The target is a nuclear transport factor 2 family protein from Verrucomicrobium, or possibly one domain of it. Its binding site combines helices and loops, with both charged and hydrophobic side chains.

Target sequence: MNATACEAPRPLPAHSPAELLANKYVAAMNSQNPDAVARCFDPDALVEDEHRRHTGTIQIHAWISEAFEKYHPMLDVRELTGGDGRITITGLVSGSFDGSPVMLQHQMEHDGWLITHLAIHPAE

The binder is a nanobody of 121 residues, numbered sequentially along the chain rather than by an antibody scheme.

Starting nanobody: QVQLQESGGGLVQAGGSLRLSCTYSGQGVIIYDVGWFRQAPGKERETVATIDLDDGSTQYADAVKGRFTISRDNAKDTVYLEMNSLKPEDTAVYYCASLYIDRDGILKKNWGQGTQVTVSS

Folding the sequences together gives this model.
């Protein structure tokens, strides 16, 4: 089933818990507030970014604090899709890094309240 | 440490109302979110409603919008779920949960023990 997009993810329903969580995450990211970002995550959540794994609140907070300090990223959301406990945010990320701006996907698993797993990778 | 205690569950006929309470306690901690979740037999736990204790914003599952209301009473350290126009499909164990920062600045999550809501036809 890998690489088959046999069913494209659907747009998130308006005002669903998933859409609200996605919007909370995007607002937190664009506020440059590491505490706000960390509060979107389950305390035992996993973040995978740049082939590194960050597990739990302390590592996730450190991850995003460092990213904010070094890159000042801003996420311009182009598409919100998901279903069955998954969210995909496809958006253009700009910031202080080579290759800015870049289209990234933030792929999430969640429990309807908190993000439990986030993987960030290029769109394509 | 945060302790959560649910109350207010019970048996009610369809179309009836119940009010669930979640009393939270935790000295020297900051509680950010409280939510109500439910799990029916053979189903996965699902979000019902959440409230952000900093700004009061609320979120509801589509299945309960217009029928359920989440609210808080800061003086009593209590979050309520008012459930109106109850349907048999609302039958579940209802859990409250909190997201909080402990004295060491570490984010934690805690769950209550659950309270049964049964809606008969």
């Amino acid at each position: 089933m890998n690489a088959t997009a046999c069913e494209a993810p659907r747009p998130l329903p308006a005002h669903s818990p998933a859409e609200l969580l996605a919007n909370k995450y995007v607002a937190a990211m664009n506020s440059q507030n590491p505490d706000a970002v960390a509060r979107c995550f389950d305390p035992d959540a996993l973040v995978e970014d740049e082939h590194r794994r960050h597990t739990g609140t302390i590592q996730i907070h450190a991850w995003i604090s460092e990213a904010f300090e070094k890159y000042h990223p801003m996420l311009d959301v182009r598409e919100l899709t998901g279903g069955d406990g998954r969210i995909t945010i496809t958006g253009l990320v700009s910031g202080s890094f080579d290759g800015s701006p870049v289209m990234l996907q933030h792929q999430m698993e969640h429990d309807g309240w908190l993000i439990t797993h986030l993987a960030i990778h290029p769109a394509e | 440490q945060v302790q959560l205690q649910e109350s207010g569950g019970g048996l009610v006929q369809a179309g009836g109302s119940l009010r669930l309470s979640c009393t939270y306690s935790g000295q020297g901690v900051i509680i950010y979110d409280v939510g109500w979740f439910r799990q029916a037999p053979g189903k996965e736990r699902e979000t019902v409603a959440t409230i952000d204790l900093d700004d009061g914003s609320t979120q509801y599952a589509d299945a309960v919008k217009g029928r359920f209301t989440i609210s808080r009473d800061n003086a009593k350290d209590t979050v309520y779920l008012e459930m109106n126009s109850l349907k048999p499909e609302d039958t579940a164990v209802y859990y409250c949960a909190s997201l909080y920062i402990d004295r060491d600045g570490i984010l934690k999550k805690n769950w209550g023990q659950g309270t049964q809501v049964t809606v008969s036809s």

The site's helices contribute P17, L20, L21, K24, A38, R39, T57 and I58, and its loops contribute H15, S16, D42, P43 and D111 to L114. Every structure here, and every gain, loss or tie, is computed rather than measured. Each round mutates the best nanobody so far, called the reference, and is judged against it.

## Round 1: L99V

Does L99V, in CDR3, improve complementarity with the target?

Result: No, predicted binding worsens. Binder L99 rests against target P43, W113 and L114, whereas the valine variant cannot be placed reliably. The shorter side chain may fill this hydrophobic patch less well in the starting design's context.

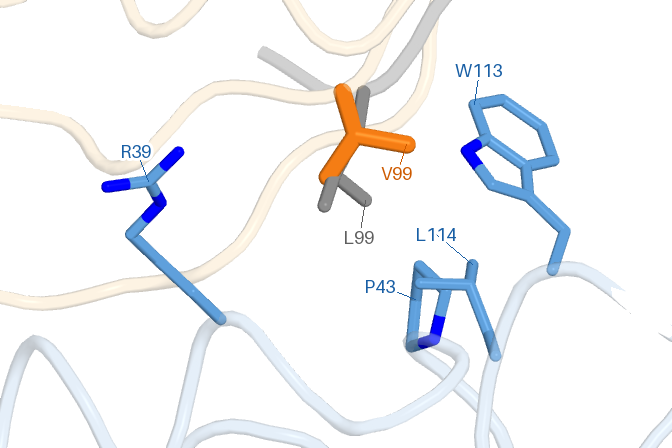
L99V near target R39, P43, W113 and L114, with the old side chain gray, the new one orange and target residues blue. Here and below, any dashes link polar atoms that lie close in one sampled model; some don't hold up in repeat predictions, and the text doesn't count them.

## Round 2: T50L and K109R

True or false: T50L in CDR2, with K109R in CDR3, would boost affinity.

Result: False; predicted affinity goes down. Leucine meets target W113 as threonine does. Arginine keeps the lysine's salt bridges to target D42 and D111 and its contact with P43 and W113, and also reaches L114. However, binder L99 loses touch with target P43. The larger side chains may disturb the local fit, but neither is tested alone.

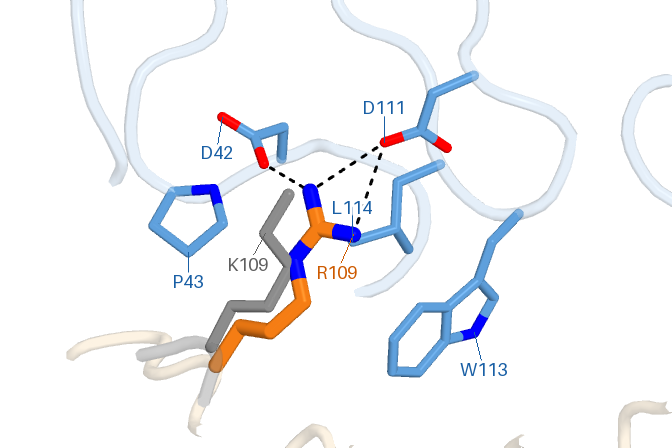
K109R with target D42, P43, D111, W113 and L114.

## Round 3: D33E, A97L, S98N and L99D

Consider D33E in CDR1 with A97L, S98N and L99D in CDR3. Do they raise, lower or preserve binding?

Result: They lower predicted binding sharply, and no dependable complex emerges. In the reference, all these positions touch target W113, S98 only faintly, and binder D33 forms a salt bridge with target K24. Putting a charged aspartate into the hydrophobic patch of binder L99 is one plausible cost.

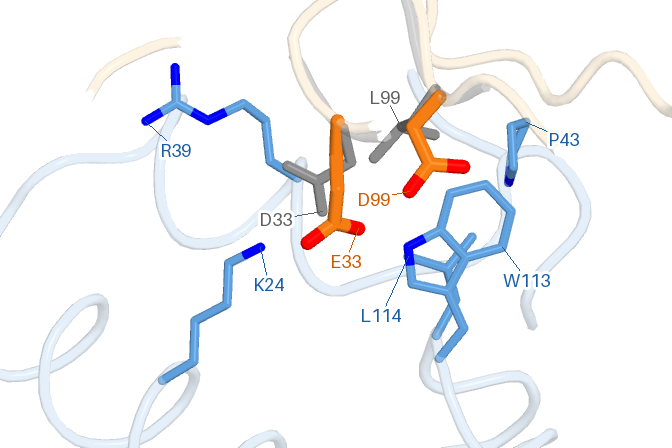
L99D and D33E, laid onto the reference pose, near target K24, R39, P43, W113 and L114.

## Round 4: L99R

Assess whether L99R damages binding.

Result: It does; predicted binding suffers. Arginine still reaches target W113 and L114 and hydrogen-bonds to the backbone of R39, but it gives up P43. It also brings positive charge close to target K24 and R39, and that repulsion probably outweighs the new bond.

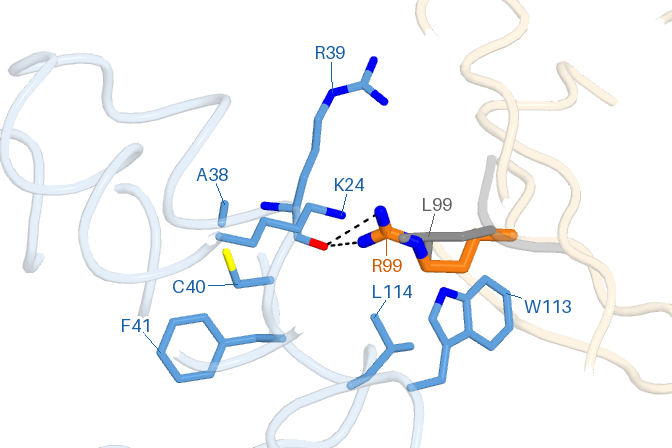
L99R among target K24, R39, W113 and L114.

## Round 5: D33F, D54E, S98V and I106L

Do D33F, D54E, S98V and I106L, spread across the CDRs, improve the fit?

Result: No, modelled binding worsens, and the variant's position is uncertain. Phenylalanine cannot reproduce the salt bridge from binder D33 to target K24 or its hydrogen bond to W113. The other mutations alter light contacts with target R39 and W113 and the packing against I58, so the cause is unresolved.

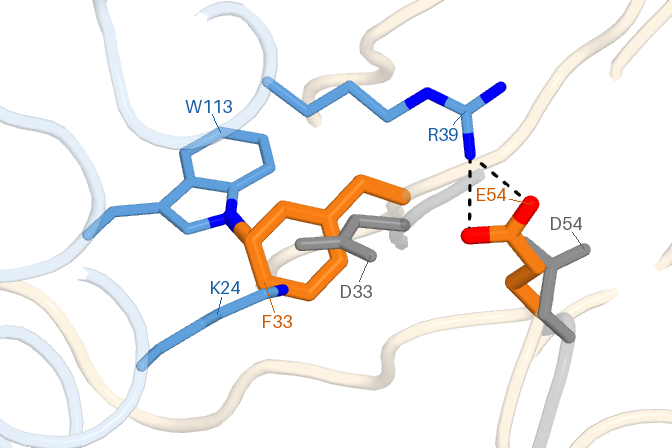
D33F and D54E near target K24, R39 and W113.

## Round 6: Y32F

True or false: Y32F, in CDR1, would strengthen binding.

Result: False; computed affinity stays about level. Both rings lie against target R39, which suggests that the tyrosine hydroxyl adds little. The reference is retained.

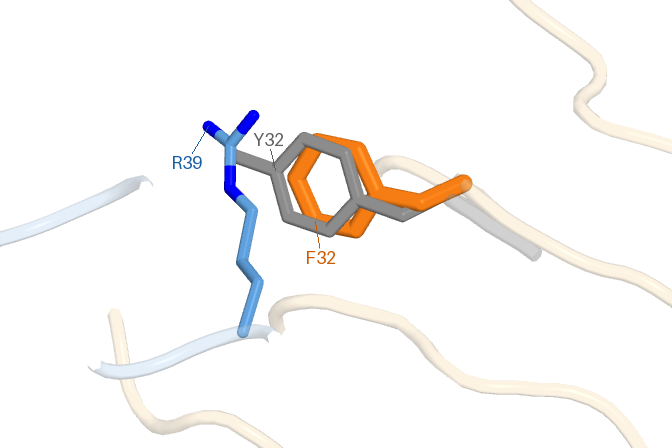
Y32F beside target R39.

## Round 7: K109L

Consider K109L. Does it raise, lower or preserve binding?

Result: It lowers predicted binding greatly, leaving no trustworthy pose. Binder K109 pairs its charge with target D42 and D111 while its carbon chain lies along P43 and W113. Leucine offers only the hydrophobic part, so the charge appears important here.

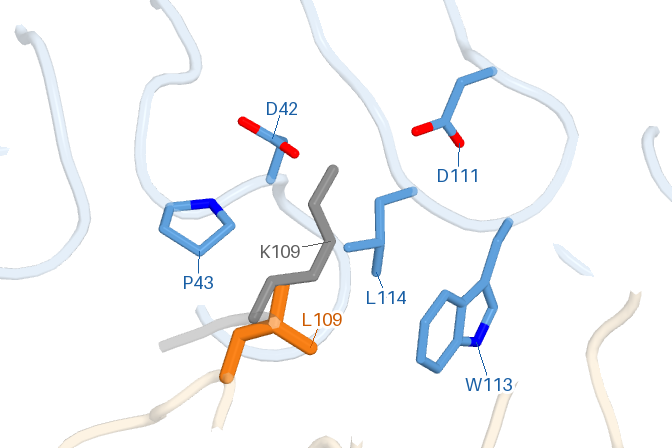
K109L near target D42, P43, D111, W113 and L114.

## Round 8: D54R, Q59I, A97K and L107Y

Assess whether D54R and Q59I in CDR2, with A97K and L107Y in CDR3, damage binding.

Result: They don't; predicted binding is roughly stable. Tyrosine keeps the leucine's contacts with target R39 and T57, adds A38, and hydrogen-bonds to D35 and, through the backbone, T57. Isoleucine extends from target L20 to P17, and binder K97 and K109 gain salt bridges to target D42 and D44, respectively.

Against this, binder R54 sits near the like-charged target R39, while target W113 loses its hydrogen bond to binder D33 and its contact with K109. Gains and losses may cancel, and the reference stands.

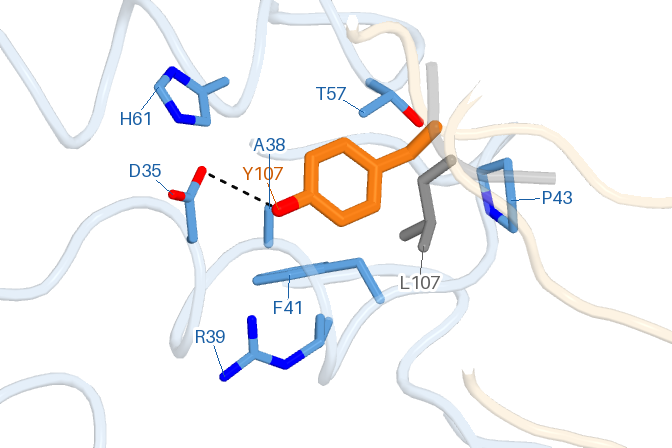
L107Y with target D35, A38, R39 and T57.

## Round 9: Y32R

Does Y32R improve complementarity at the interface?

Result: No, predicted binding is essentially unchanged. A ring against target R39 gives way to a like charge nearby. The nanobody repositions, with binder D33 losing its hydrogen bond to target W113 and binder Q59 leaving target L20. These changes do not explain the tie, and the mutation is not kept.

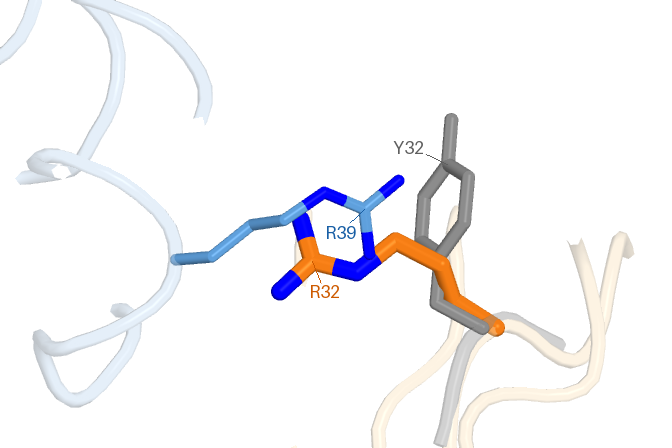
Y32R near target R39, with the old binder laid onto the new pose.

## Round 10: V34M

True or false: V34M, in CDR1, would boost affinity.

Result: True, predicted affinity goes up, and this variant becomes the reference. Neither side chain makes lasting contact with the target, so contacts offer no explanation. Methionine might help by supporting the loop from within the nanobody.

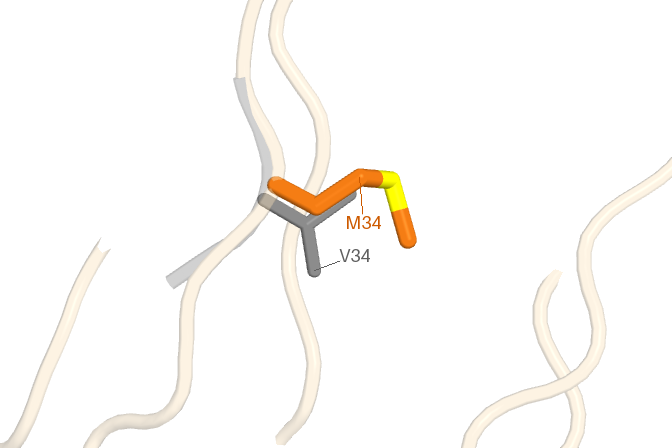
V34M, with no target residue close enough to draw.

## Round 11: D33S, L99V, L107A and K108Y

Consider D33S, L99V, L107A and K108Y. Do they raise, lower or preserve binding?

Result: They raise predicted binding, and all are carried forward. Serine gives up the salt bridge to target K24 but forms a hydrogen bond to W113 that the current reference lacks. Valine keeps target P43 and W113 but not L114, and alanine touches P43 as well as T57. Binder position 108 only grazes target P43, before and after.

Smaller side chains may let the loops settle closer, although no single mutation can take the credit. L99V alone is unfavorable in round 1, so its effect either depends on context or is outweighed here.

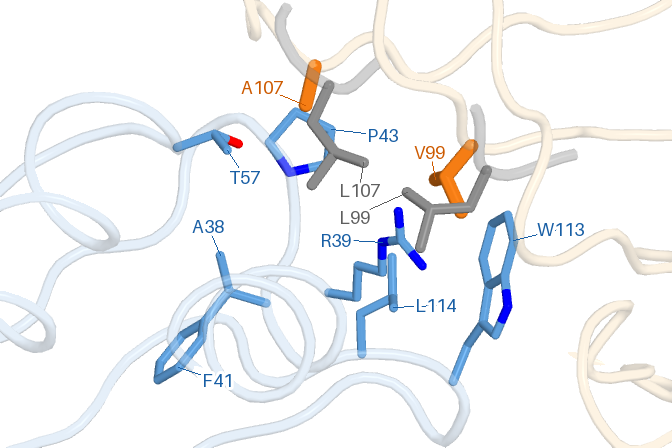
L99V and L107A near target P43, T57, W113 and L114.

## Round 12: G35W

Assess whether G35W, in CDR1, damages binding.

Result: It does; predicted binding suffers severely, and the complex cannot be modelled with confidence. Binder G35 just brushes target W113. Having no side chain, it probably leaves room for the target's ring, which a bulky tryptophan would crowd.

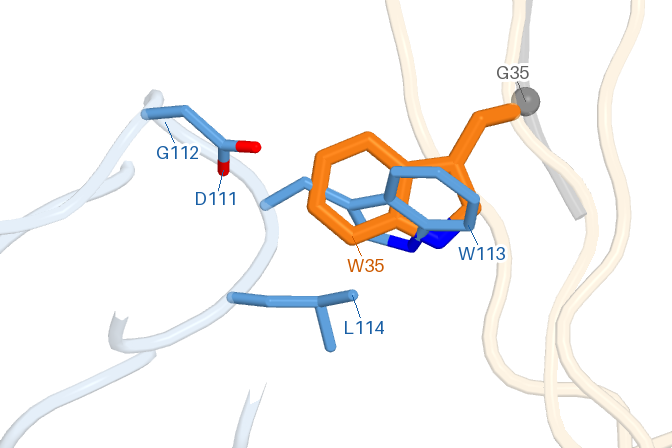
G35W, laid onto the reference pose, near target D111, G112, W113 and L114.

## Round 13: A97P

Does A97P improve the fit to the target?

Result: No, computed binding becomes much worse. Both residues touch target W113, so the contacts do not account for the drop. Proline restricts the backbone and removes its amide hydrogen, which could distort the base of CDR3.

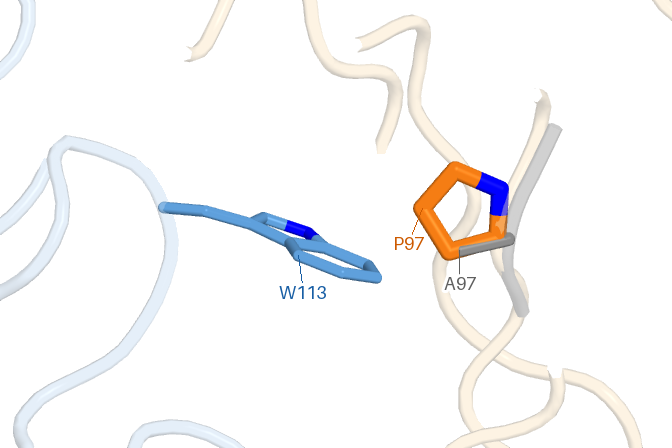
A97P beside target W113.

## Round 14: Y32Q, D52L, S98Q and D104P

True or false: Y32Q, D52L, S98Q and D104P together would increase affinity.

Result: False; predicted affinity falls steeply, with no reliable binding arrangement. The nanobody loses the ring facing target R39 and the charge with which binder D52 pairs with target K24. Binder S98 and D104 only skim target W113 and I58, respectively, but replacing them could reshape CDR3. This round cannot separate those effects.

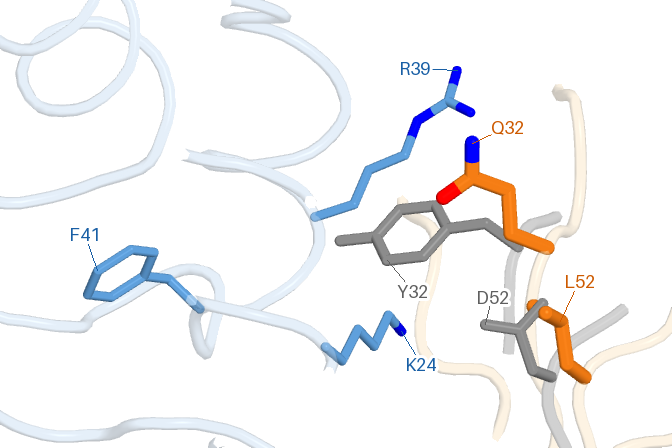
Y32Q and D52L, laid onto the reference pose, near target K24, R39 and F41.

## Round 15: Y32W and L53F

Consider Y32W in CDR1 with L53F in CDR2. Do they raise, lower or preserve binding?

Result: They raise predicted binding, and both join the reference. Tryptophan covers target A38 as well as R39, with a backbone hydrogen bond to R39. Phenylalanine lightly touches R39, where leucine has no consistent contact. The salt bridge to target R39 passes from binder D54 to D52, and binder S33 loses its packing against target W113. Better enclosure of the arginine may explain the pair's gain.

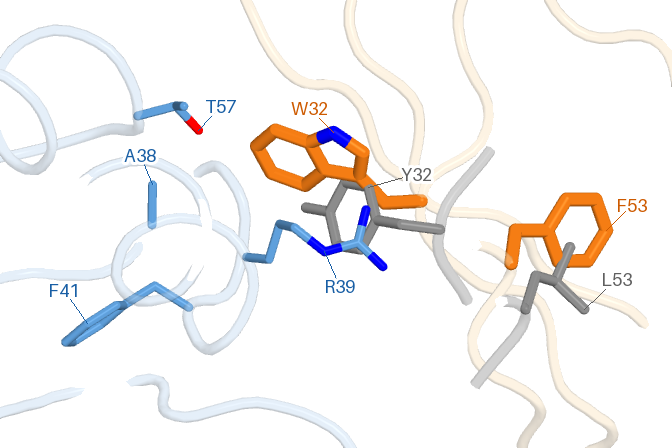
Y32W and L53F near target A38, R39, F41 and T57.

## Round 16: S33Y, T50D, S98Y and A107F

Assess whether S33Y, T50D, S98Y and A107F damage binding.

Result: They do; predicted binding drops heavily, and no credible pose is found. In the reference, binder S33, T50 and, marginally, S98 border target W113, while binder A107 meets target P43 and T57. Large rings and a new charge replace these small residues, so crowding or a buried acid could be responsible.

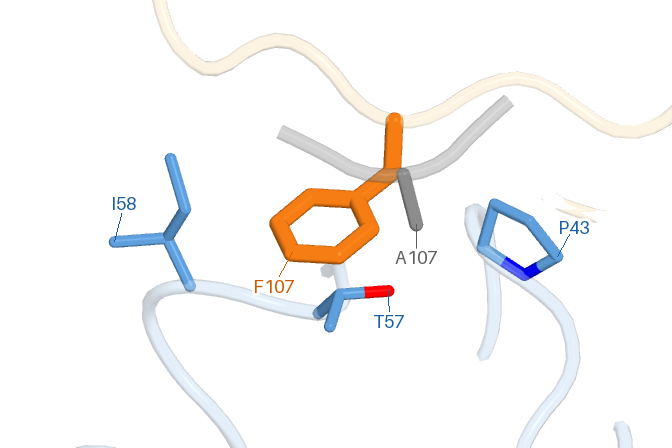
A107F near target P43, T57 and I58.

## Round 17: S98Q

Does S98Q alone improve complementarity with the target?

Result: No, predicted binding worsens greatly, and the nanobody has no dependable placement. Serine's faint contact with target W113 hardly explains this, so a small residue may be needed for the shape of CDR3. This mutation could also account for much of the loss in round 14.

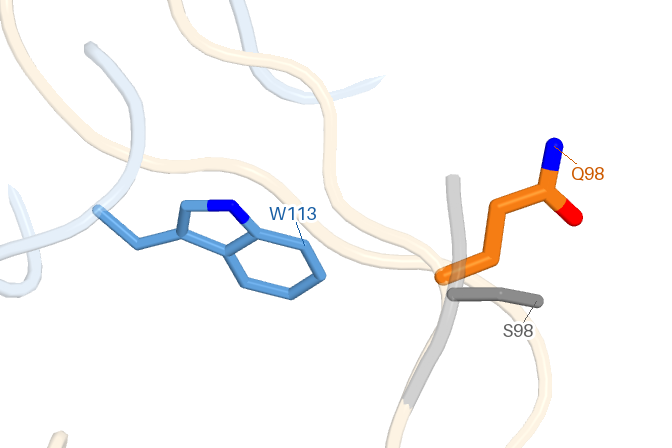
S98Q, laid onto the reference pose, near target W113.

## The best design

The best design comes from round 15 and carries Y32W, D33S, V34M, L53F, L99V, L107A and K108Y. It is predicted to bind far better than the starting nanobody, with a confidently modelled interface.

Final nanobody: QVQLQESGGGLVQAGGSLRLSCTYSGQGVIIWSMGWFRQAPGKERETVATIDFDDGSTQYADAVKGRFTISRDNAKDTVYLEMNSLKPEDTAVYYCASVYIDRDGIAYKNWGQGTQVTVSS

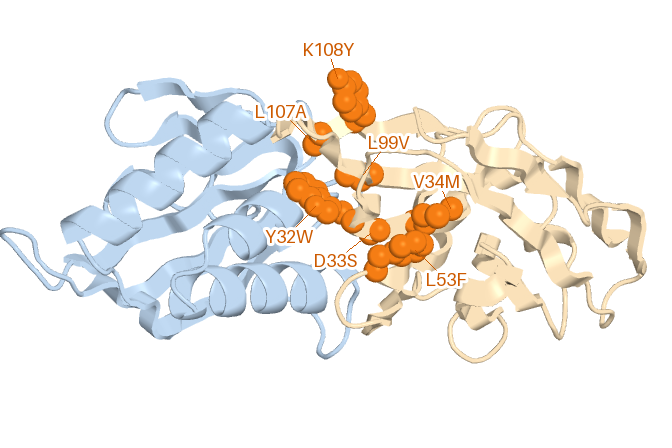
The whole final complex, with the target pale blue, the binder pale orange and side chains that differ from the start as orange spheres.

## What does this target want from a binder?

The predictions favor a snug, largely uncharged pocket around target W113. Binder F37, T50, A97 and V99 line it, S33 supplies a hydrogen bond, and G35 seems to leave space. At its edge they favor a positive side chain at binder 109, with lysine bridging target D42 and D111.

Around target R39, the favored arrangement is an aromatic W32 accompanied by F53, with acidic D52 pairing with both target K24 and R39. Binder I106 and A107 add nonpolar contact with target I58, P43 and T57. At the rim, binder T47, Q59 and K65 hydrogen-bond to the backbones of target D111, G112 and H15, respectively. Methionine at binder 34 is favored despite lacking a lasting target contact.

The predictions disfavor tryptophan at binder 35, proline at 97, arginine at 99 and loss of the charge at 109. They also favor keeping S98, since every variant that replaces it fares worse, though only glutamine is tested alone.